# Antibody recognition of a HicA family toxin

The target, the toxin component of a bacterial HicA family toxin-antitoxin system: MSKWDKLLTRICALQKDIRFDELCKVLESYGYEMKTPKSGSSHCTFRKSGCRPITIPKHEPIKKVYVEMVKQIVESEAINDENLS

The starting antibody Fv: VH: QVQLVQSGAEVKKPGSSVKVSCKASGYTSTFNMVNWVRQAPGQGLEYLGIIVIKIDYTNYNEKFKGRVTITADKSTSTAYMELSSLRSEDTAVYYCAREDLLPKRLADDRPVWGQGTMVTVSS VL: DVVMTQSPLSLPVTLGQPASISCRSSQSDLHSDGSAYLYWFQQRPGQSPRRLIYQASNRDSGVPDRFSGSGSGTDFTLKISRVEAEDVGVYYCMQEFLFILTFGQGTKLEIK

Structure prediction before any mutation:
Amino acid sequence: MSKWDKLLTRICALQKDIRFDELCKVLESYGYEMKTPKSGSSHCTFRKSGCRPITIPKHEPIKKVYVEMVKQIVESEAINDENLS
Amino acid sequence: QVQLVQSGAEVKKPGSSVKVSCKASGYTSTFNMVNWVRQAPGQGLEYLGIIVIKIDYTNYNEKFKGRVTITADKSTSTAYMELSSLRSEDTAVYYCAREDLLPKRLADDRPVWGQGTMVTVSS
Amino acid sequence: DVVMTQSPLSLPVTLGQPASISCRSSQSDLHSDGSAYLYWFQQRPGQSPRRLIYQASNRDSGVPDRFSGSGSGTDFTLKISRVEAEDVGVYYCMQEFLFILTFGQGTKLEIK
Repeated sequence: MSKWDKLLTRICALQKDIRFDELCKVLESYGYEMKTPKSGSSHCTFRKSGCRPITIPKHEPIKKVYVEMVKQIVESEAINDENLS
Repeated sequence: QVQLVQSGAEVKKPGSSVKVSCKASGYTSTFNMVNWVRQAPGQGLEYLGIIVIKIDYTNYNEKFKGRVTITADKSTSTAYMELSSLRSEDTAVYYCAREDLLPKRLADDRPVWGQGTMVTVSS
Repeated sequence: DVVMTQSPLSLPVTLGQPASISCRSSQSDLHSDGSAYLYWFQQRPGQSPRRLIYQASNRDSGVPDRFSGSGSGTDFTLKISRVEAEDVGVYYCMQEFLFILTFGQGTKLEIK
């Protein structure tokens, strides 16, 4: 099982140790663009055309609700296409 | 077509508690957010808090922390808001509003509001 | 704590004339994509609120094209190009940030 597959598995299990940078990598892999945060900003916003924008606080530990938001994207994309290559 | 049906109007005495229910009918989704908002007579909208039903995550407006409790029953698709230590200032219409957090076009994610529940606090 | 300030709070308008409502957010540090979370709601007398505009400028399905939203950063505007009798009600701006909703005070639109 690849490191990537293990990360997706941890996210789908809503594990408490998911890092902010790990969520960023997953969102970007699904076509979300991180908007450049202002210096000192406590959060980042991710956008994808036609989709609800997603804002995630940088401060760890990342609360479960934000991991759930990313999980919904992972599960929705797994159902609808094969873009995880 | 999702509808939110709230419990009926209540009359309460100061110092008591009220629990308002909000039941979804129609379709189910994989991720549900329910916000609670109130409106005192002749006043604007005031936010109470949120529950994300699937994961039982709650967050409350600081003004009401310690008096408000939001819960849910996943098996019945019902959210509850309980407000304790009632005062006359808590007389208001209480609304629930529900939306899904799916990676869909934003126009399809329009929040659905319940009909409102009048809570009157009087001696 | 975010404060949303609307202006005016009372807006008497002649039928067929334009109307404009301002909304200002107290926190500029939310604006890196803050417009994405700015909404306008209409509440007709005796009814639940209804969303008109999402992400500052996008009309919901079924909302007449006489309604338009604009703005960015901390300053936002709702415009009604030609007020009709059915537009009577209270209009709220609302900002969502990290699952916290903040409403403006409301603007009561009346036909004079």

The heavy chain meets a target helix bearing Val65, Glu68 and Gln72, and reaches a loop at Arg52. The light chain covers the target's His43, Pro53, Thr55 and Tyr66.

Antibody residues are labelled heavy or light and numbered sequentially along each chain; unlabelled residues belong to the target. All structures and binding outcomes here are computed predictions, not experimental measurements.

## Round 1: light p.Tyr37Asn

After light p.Tyr37Asn, predicted affinity is higher, and the variant becomes the current lead. The tyrosine lies against Thr55 and hydrogen-bonds to it, whereas the asparagine only grazes Pro53. Meanwhile, heavy Leu101 trades packing against Arg52 for a backbone hydrogen bond, and heavy Leu102 reaches Ile54. Removing the ring may let the third heavy loop settle more favorably.

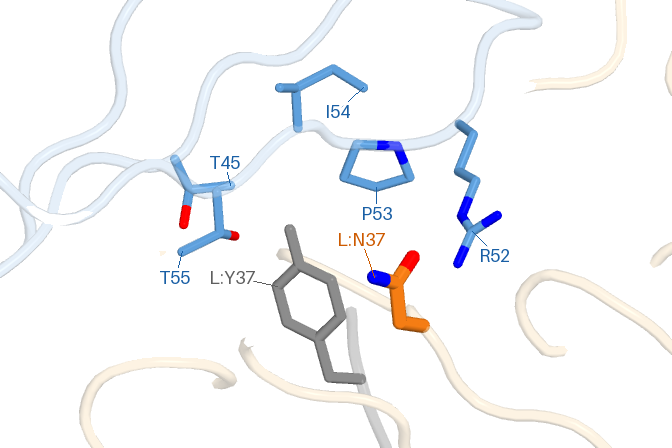
Light p.Tyr37Asn near Pro53 and Thr55, with the old side chain gray, the new one orange and target residues blue. Here and below, any dashes link polar atoms that lie close in one sampled model; the text goes by what most predictions agree on, which may be fewer bonds.

## Round 2: heavy p.Ile55Val and p.Leu102Pro

For the heavy p.Ile55Val and p.Leu102Pro variant, modelled binding strength persists at about the same level, so the current lead stays. The valine keeps the isoleucine's packing but lacks its backbone hydrogen bond to Lys64. The proline retains Ile54 and adds Arg52, giving up Met69, Gln72 and Ile73. Gains and losses may cancel.

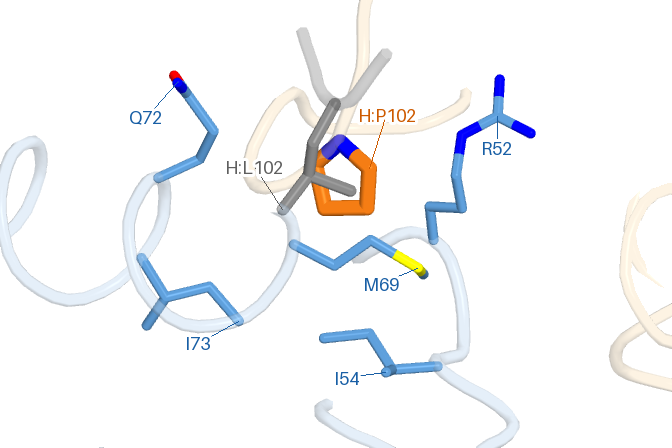
Heavy p.Leu102Pro with Arg52, Ile54, Met69 and Ile73.

## Round 3: heavy p.Ile55Val and light p.Ser35Ala

The computed verdict on heavy p.Ile55Val with light p.Ser35Ala is beneficial, and both are carried forward. The valine still covers Lys64, Val65 and Glu68, while the alanine drops a marginal contact with Arg47. Heavy Val52 and heavy Lys54 now pack against the helix, suggesting that the shorter side chain permits a closer fit, although this pair does not isolate its effect.

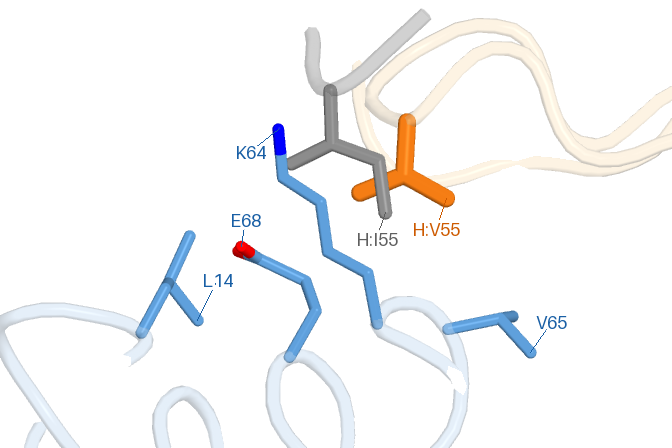
Heavy p.Ile55Val beside Lys64, Val65 and Glu68.

## Round 4: heavy p.Pro103Ile and light p.His31Asp

After heavy p.Pro103Ile and light p.His31Asp, expected affinity is lower, and neither is kept. The isoleucine only brushes Arg52, as the proline does, and the aspartate remains at the fringe near Pro37. Heavy Leu102 loses Met69, but these small shifts offer no clear explanation.

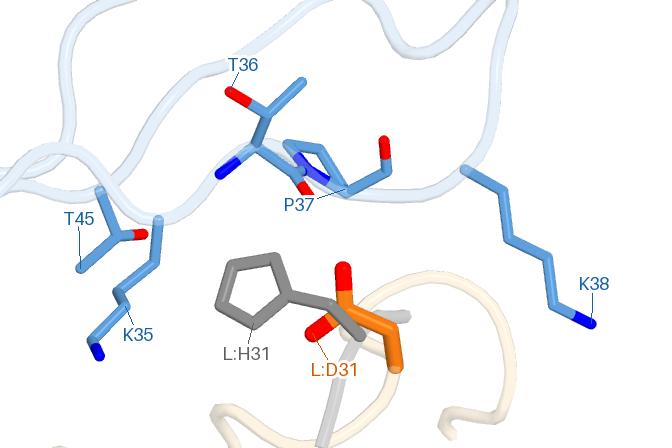
Light p.His31Asp near Thr36, Pro37 and Lys38.

## Round 5: heavy p.Lys54Arg and light p.His31Asp

For heavy p.Lys54Arg with light p.His31Asp, predicted binding strength shrinks, and the pair is dropped. The arginine forms a salt bridge with Glu68 in place of the lysine's packing, and the aspartate rests against Pro37. Neither contact explains the decline. Suspicion falls on the aspartate, shared with the previous round, but it is not tested alone.

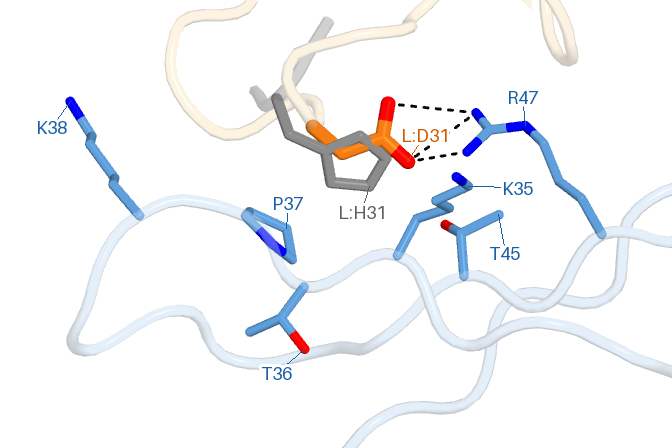
Light p.His31Asp with Lys35, Pro37 and Arg47.

## Round 6: heavy p.Leu101Ile and p.Leu102Trp

Heavy p.Leu101Ile with p.Leu102Trp is computed to be detrimental, and the current lead stands. The isoleucine keeps Met69 but loses the backbone hydrogen bond to Arg52; the tryptophan exchanges Met69 for Ile54. Branching near the backbone, added bulk or both may disturb the loop.

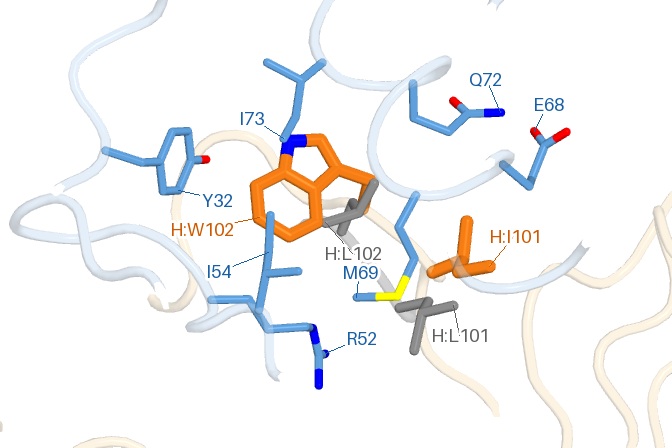
Heavy p.Leu101Ile and p.Leu102Trp among Arg52, Ile54, Met69 and Ile73.

## Round 7: heavy p.Phe31Tyr and p.Val55Trp

After heavy p.Phe31Tyr and p.Val55Trp, modelled affinity is lower, and both are set aside. The tyrosine hydrogen-bonds to Gln72 but leaves Glu68 and Met69. The tryptophan gains Met69 and a hydrogen bond to Glu68 while losing Lys64. Heavy Val52 and heavy Lys54 also lose their packing, as though the larger side chains hold the helix away.

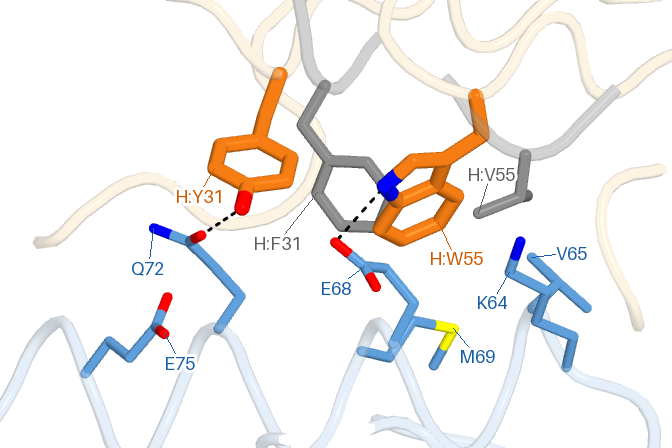
Heavy p.Phe31Tyr and p.Val55Trp along Val65, Glu68, Met69 and Gln72.

## Round 8: heavy p.Phe31Arg and p.Val52Ala

For the heavy p.Phe31Arg and p.Val52Ala variant, predicted binding weakens, so neither is retained. The phenylalanine spans Glu68, Met69 and Gln72, but the arginine finds no lasting partner. The alanine scarcely reaches Val65, which the valine contacts well. Either loss of nonpolar packing could be responsible.

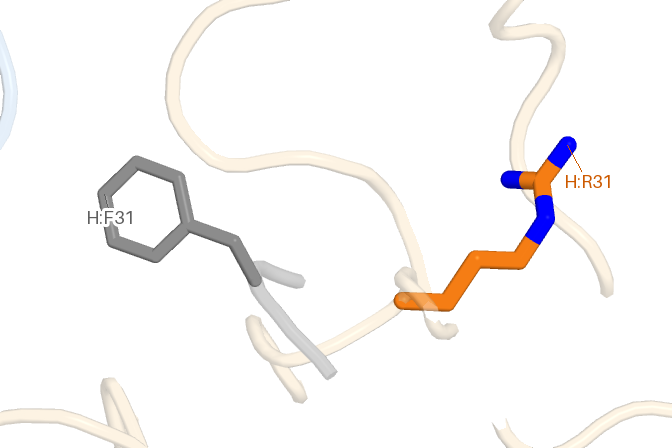
Heavy p.Phe31Arg, with the old binder laid onto the new pose and no target residue close enough to draw.

## Round 9: heavy p.Tyr57Val and light p.His31Phe

The predicted verdict on heavy p.Tyr57Val with light p.His31Phe is detrimental, leaving the current lead in place. The valine preserves little of the tyrosine's contact with Val65. The phenylalanine settles on Thr45, whereas the histidine skims Pro37. Uncovering Val65 is a plausible cost, though either replacement may contribute.

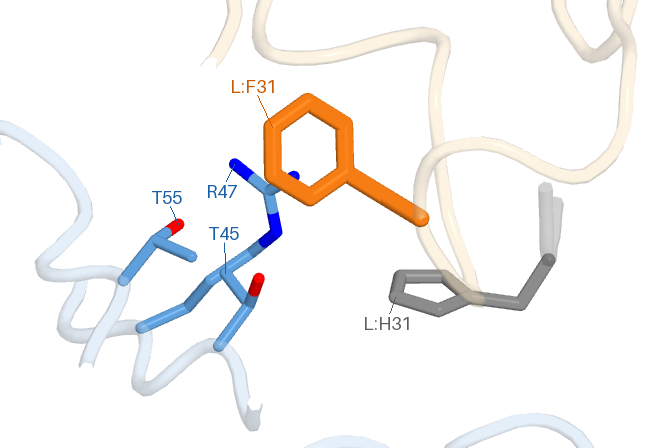
Light p.His31Phe near Thr45, Arg47 and Thr55, with the old binder laid onto the new pose.

## Round 10: heavy p.Phe31Asn

After heavy p.Phe31Asn, computed affinity is about the same, and the phenylalanine stays. Its packing across Glu68, Met69 and Gln72 gives way to a hydrogen bond with Gln72. A small, well-placed amide apparently compensates for the ring in this setting.

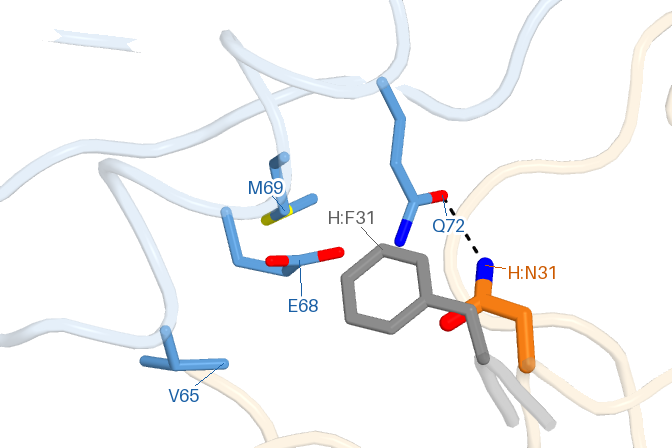
Heavy p.Phe31Asn facing Glu68, Met69 and Gln72.

## Round 11: heavy p.Ile53Pro and p.Pro103Ile

For the heavy p.Ile53Pro and p.Pro103Ile variant, predicted binding strength grows, making it the current lead. Heavy position 53 has no stable target contact before or after. Where heavy Pro103 merely grazes Arg52, the isoleucine bonds to it backbone to backbone and packs against Gln72 and Ile73. Heavy Arg105 takes over a main-chain bond to Gly50 from heavy Leu106, despite approaching the like-charged Arg52.

The same isoleucine lacks these interactions in round 4, so its fit seems to depend on the accompanying replacement. The new proline may help indirectly by restricting the second heavy loop.

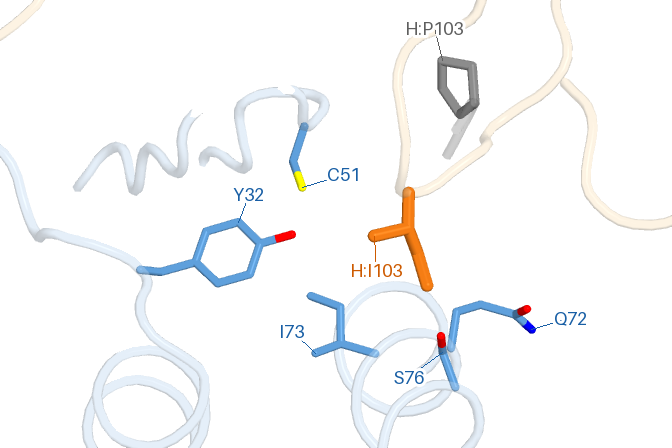
Heavy p.Pro103Ile near Cys51, Gln72 and Ile73, with the old binder laid onto the new pose.

## Round 12: light p.Ser32Asn and p.Leu98Val

Light p.Ser32Asn with p.Leu98Val is modelled as detrimental and is discarded. Unlike the serine, the asparagine engages the target, hydrogen-bonding to Lys35 and Thr45. The valine keeps Tyr66 and gains His43 but loses Thr55 and Pro57, while light Phe99 loses Met69. The new polar contacts, which require shedding water, may not repay the lost packing.

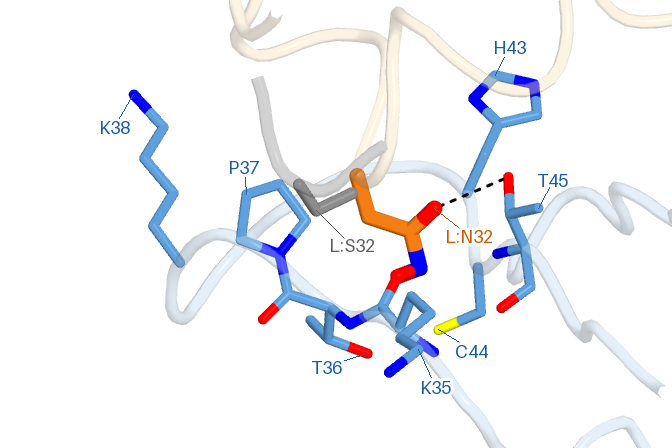
Light p.Ser32Asn among Lys35, Thr36, Pro37 and Thr45.

## Round 13: heavy p.Tyr57Leu and light p.Phe97Met

After heavy p.Tyr57Leu and light p.Phe97Met, expected affinity is lower, and the current lead remains. The positions keep their respective partners, Val65 and His43, although heavy Val52 loses Val65 and light His31 loses Lys38. A flat, rigid ring may fit one or both sites better than an aliphatic chain.

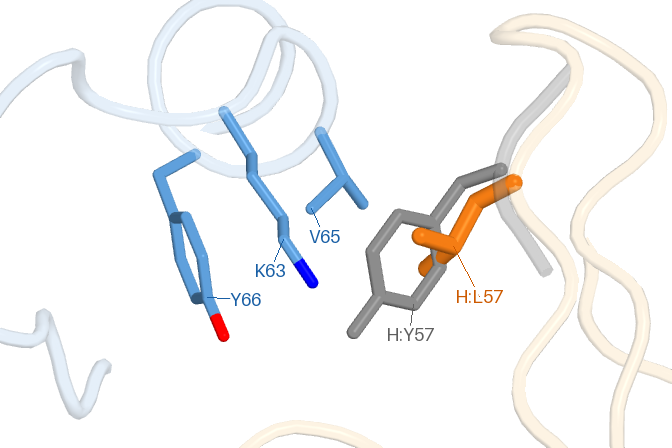
Heavy p.Tyr57Leu beside Lys63, Val65 and Tyr66.

## Round 14: light p.Asp29His

For the light p.Asp29His variant, predicted binding strength holds roughly steady, and the replacement is not adopted. The aspartate only skirts Ser41, Ser42 and His43, and the histidine makes no persistent contact. This peripheral position appears to contribute little.

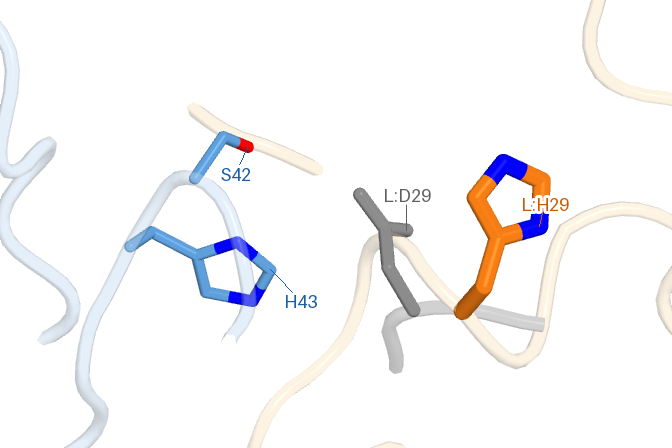
Light p.Asp29His near Ser42 and His43.

## Round 15: heavy p.Phe31Tyr

The computed verdict on heavy p.Phe31Tyr alone is strongly detrimental, and it is rejected. The ring keeps Glu68 and Gln72 but loses Met69, and heavy Ile103 parts from Gln72. Since asparagine also forgoes Met69 at little cost, that loss seems an insufficient explanation. The added hydroxyl may instead make the side chain too long for the site.

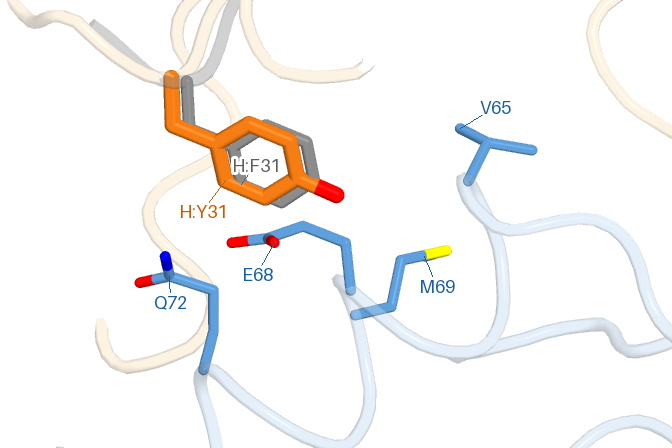
Heavy p.Phe31Tyr with Val65, Glu68, Met69 and Gln72.

## Round 16: heavy p.Leu102Gly and light p.Leu98Asn

After heavy p.Leu102Gly and light p.Leu98Asn, modelled affinity is lower, and neither is kept. The glycine turns a glancing contact with Arg52 into a backbone hydrogen bond. The asparagine hydrogen-bonds to Tyr66 but surrenders the packing against Thr55, Pro57 and Tyr66. As in round 12, lost nonpolar coverage may matter, though glycine could also loosen its loop.

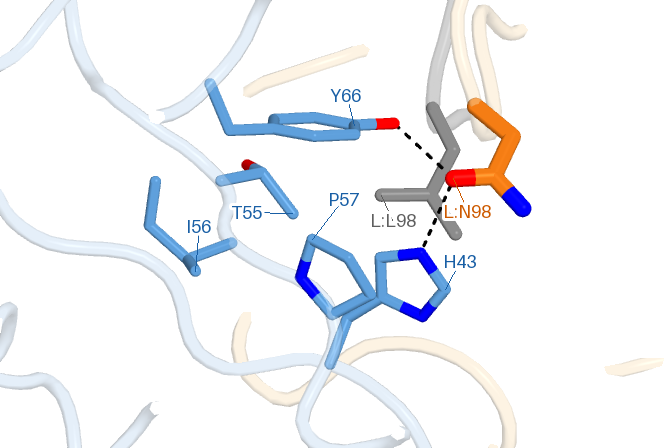
Light p.Leu98Asn among His43, Thr55, Pro57 and Tyr66.

## Round 17: light p.Ala35Ser

For the light p.Ala35Ser variant, predicted binding strength persists nearly unchanged, and the alanine stays. The restored serine hydrogen-bonds to Arg47, which the alanine hardly reaches, while light Phe99 loses Met69. This neutral reversal points to heavy Val55 as the likelier source of the gain in round 3, although the background has since changed.

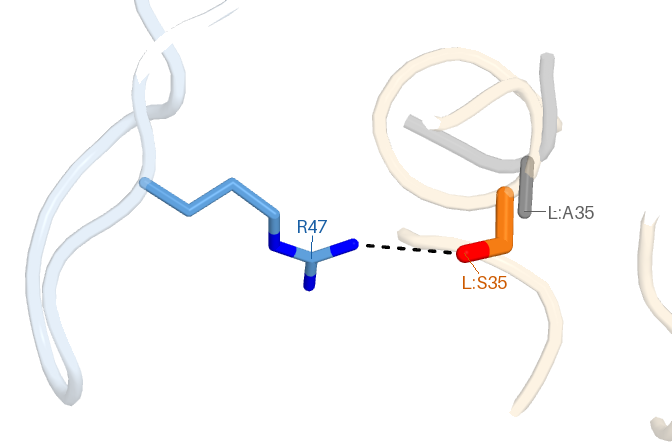
Light p.Ala35Ser beside Arg47.

## Round 18: heavy p.Phe31Met

Heavy p.Phe31Met is predicted to be strongly detrimental and is not retained. The methionine holds only Glu68, losing Met69 and Gln72, and heavy Ile103 again separates from Gln72. Hydrophobicity alone appears insufficient: this flexible chain reproduces neither the phenylalanine's broad contact nor the asparagine's hydrogen bond.

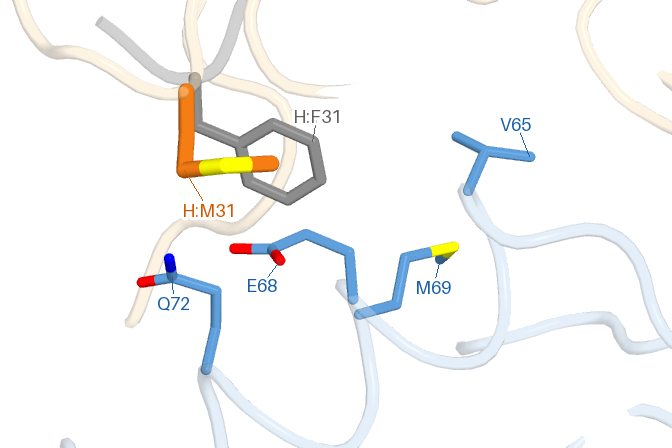
Heavy p.Phe31Met facing Glu68, Met69 and Gln72.

## The resulting design

The best design overall is the lead from round 11: VH: QVQLVQSGAEVKKPGSSVKVSCKASGYTSTFNMVNWVRQAPGQGLEYLGIIVPKVDYTNYNEKFKGRVTITADKSTSTAYMELSSLRSEDTAVYYCAREDLLIKRLADDRPVWGQGTMVTVSS VL: DVVMTQSPLSLPVTLGQPASISCRSSQSDLHSDGAANLYWFQQRPGQSPRRLIYQASNRDSGVPDRFSGSGSGTDFTLKISRVEAEDVGVYYCMQEFLFILTFGQGTKLEIK

It carries heavy p.Ile53Pro, p.Ile55Val and p.Pro103Ile, with light p.Ser35Ala and p.Tyr37Asn. Its predicted binding is far better than that of the starting Fv, and its interface is modelled with confidence.

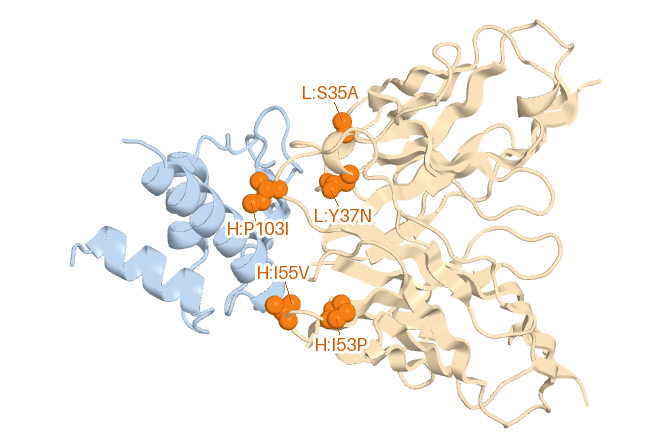
The whole final complex, with the target pale blue, the binder pale orange and side chains that differ from the start as orange spheres.

## What the target asks of a binder

Along the target helix, the predictions favor closely fitted packing: heavy Val52, heavy Val55 and heavy Tyr57 around Val65, heavy Lys54 paired with Glu68, and heavy Phe31 across Glu68, Met69 and Gln72. At heavy position 31, asparagine is tolerated in an earlier lead, whereas tyrosine and methionine carry large predicted penalties.

At the Gly50 to Arg52 loop, they favor backbone pairing with the third heavy loop, alongside a salt bridge from heavy Glu99. Heavy Ile103, introduced together with heavy Pro53, adds a branched nonpolar contact with Gln72 and Ile73.

On the light chain, they favor a small amide over tyrosine at position 37. The preferred design keeps light Asp33 opposite Arg47, and the hydrophobic run of light Phe97, light Leu98 and light Phe99 over His43, Pro57, Tyr66 and Met69.

Paired replacements suggest, less firmly, avoiding tryptophan at heavy positions 55 and 102, loss of the ring at heavy position 57, smaller or polar residues at light position 98, and replacement of light His31. An added side-chain hydrogen bond or salt bridge is no assurance of better predicted binding, especially when it displaces existing packing.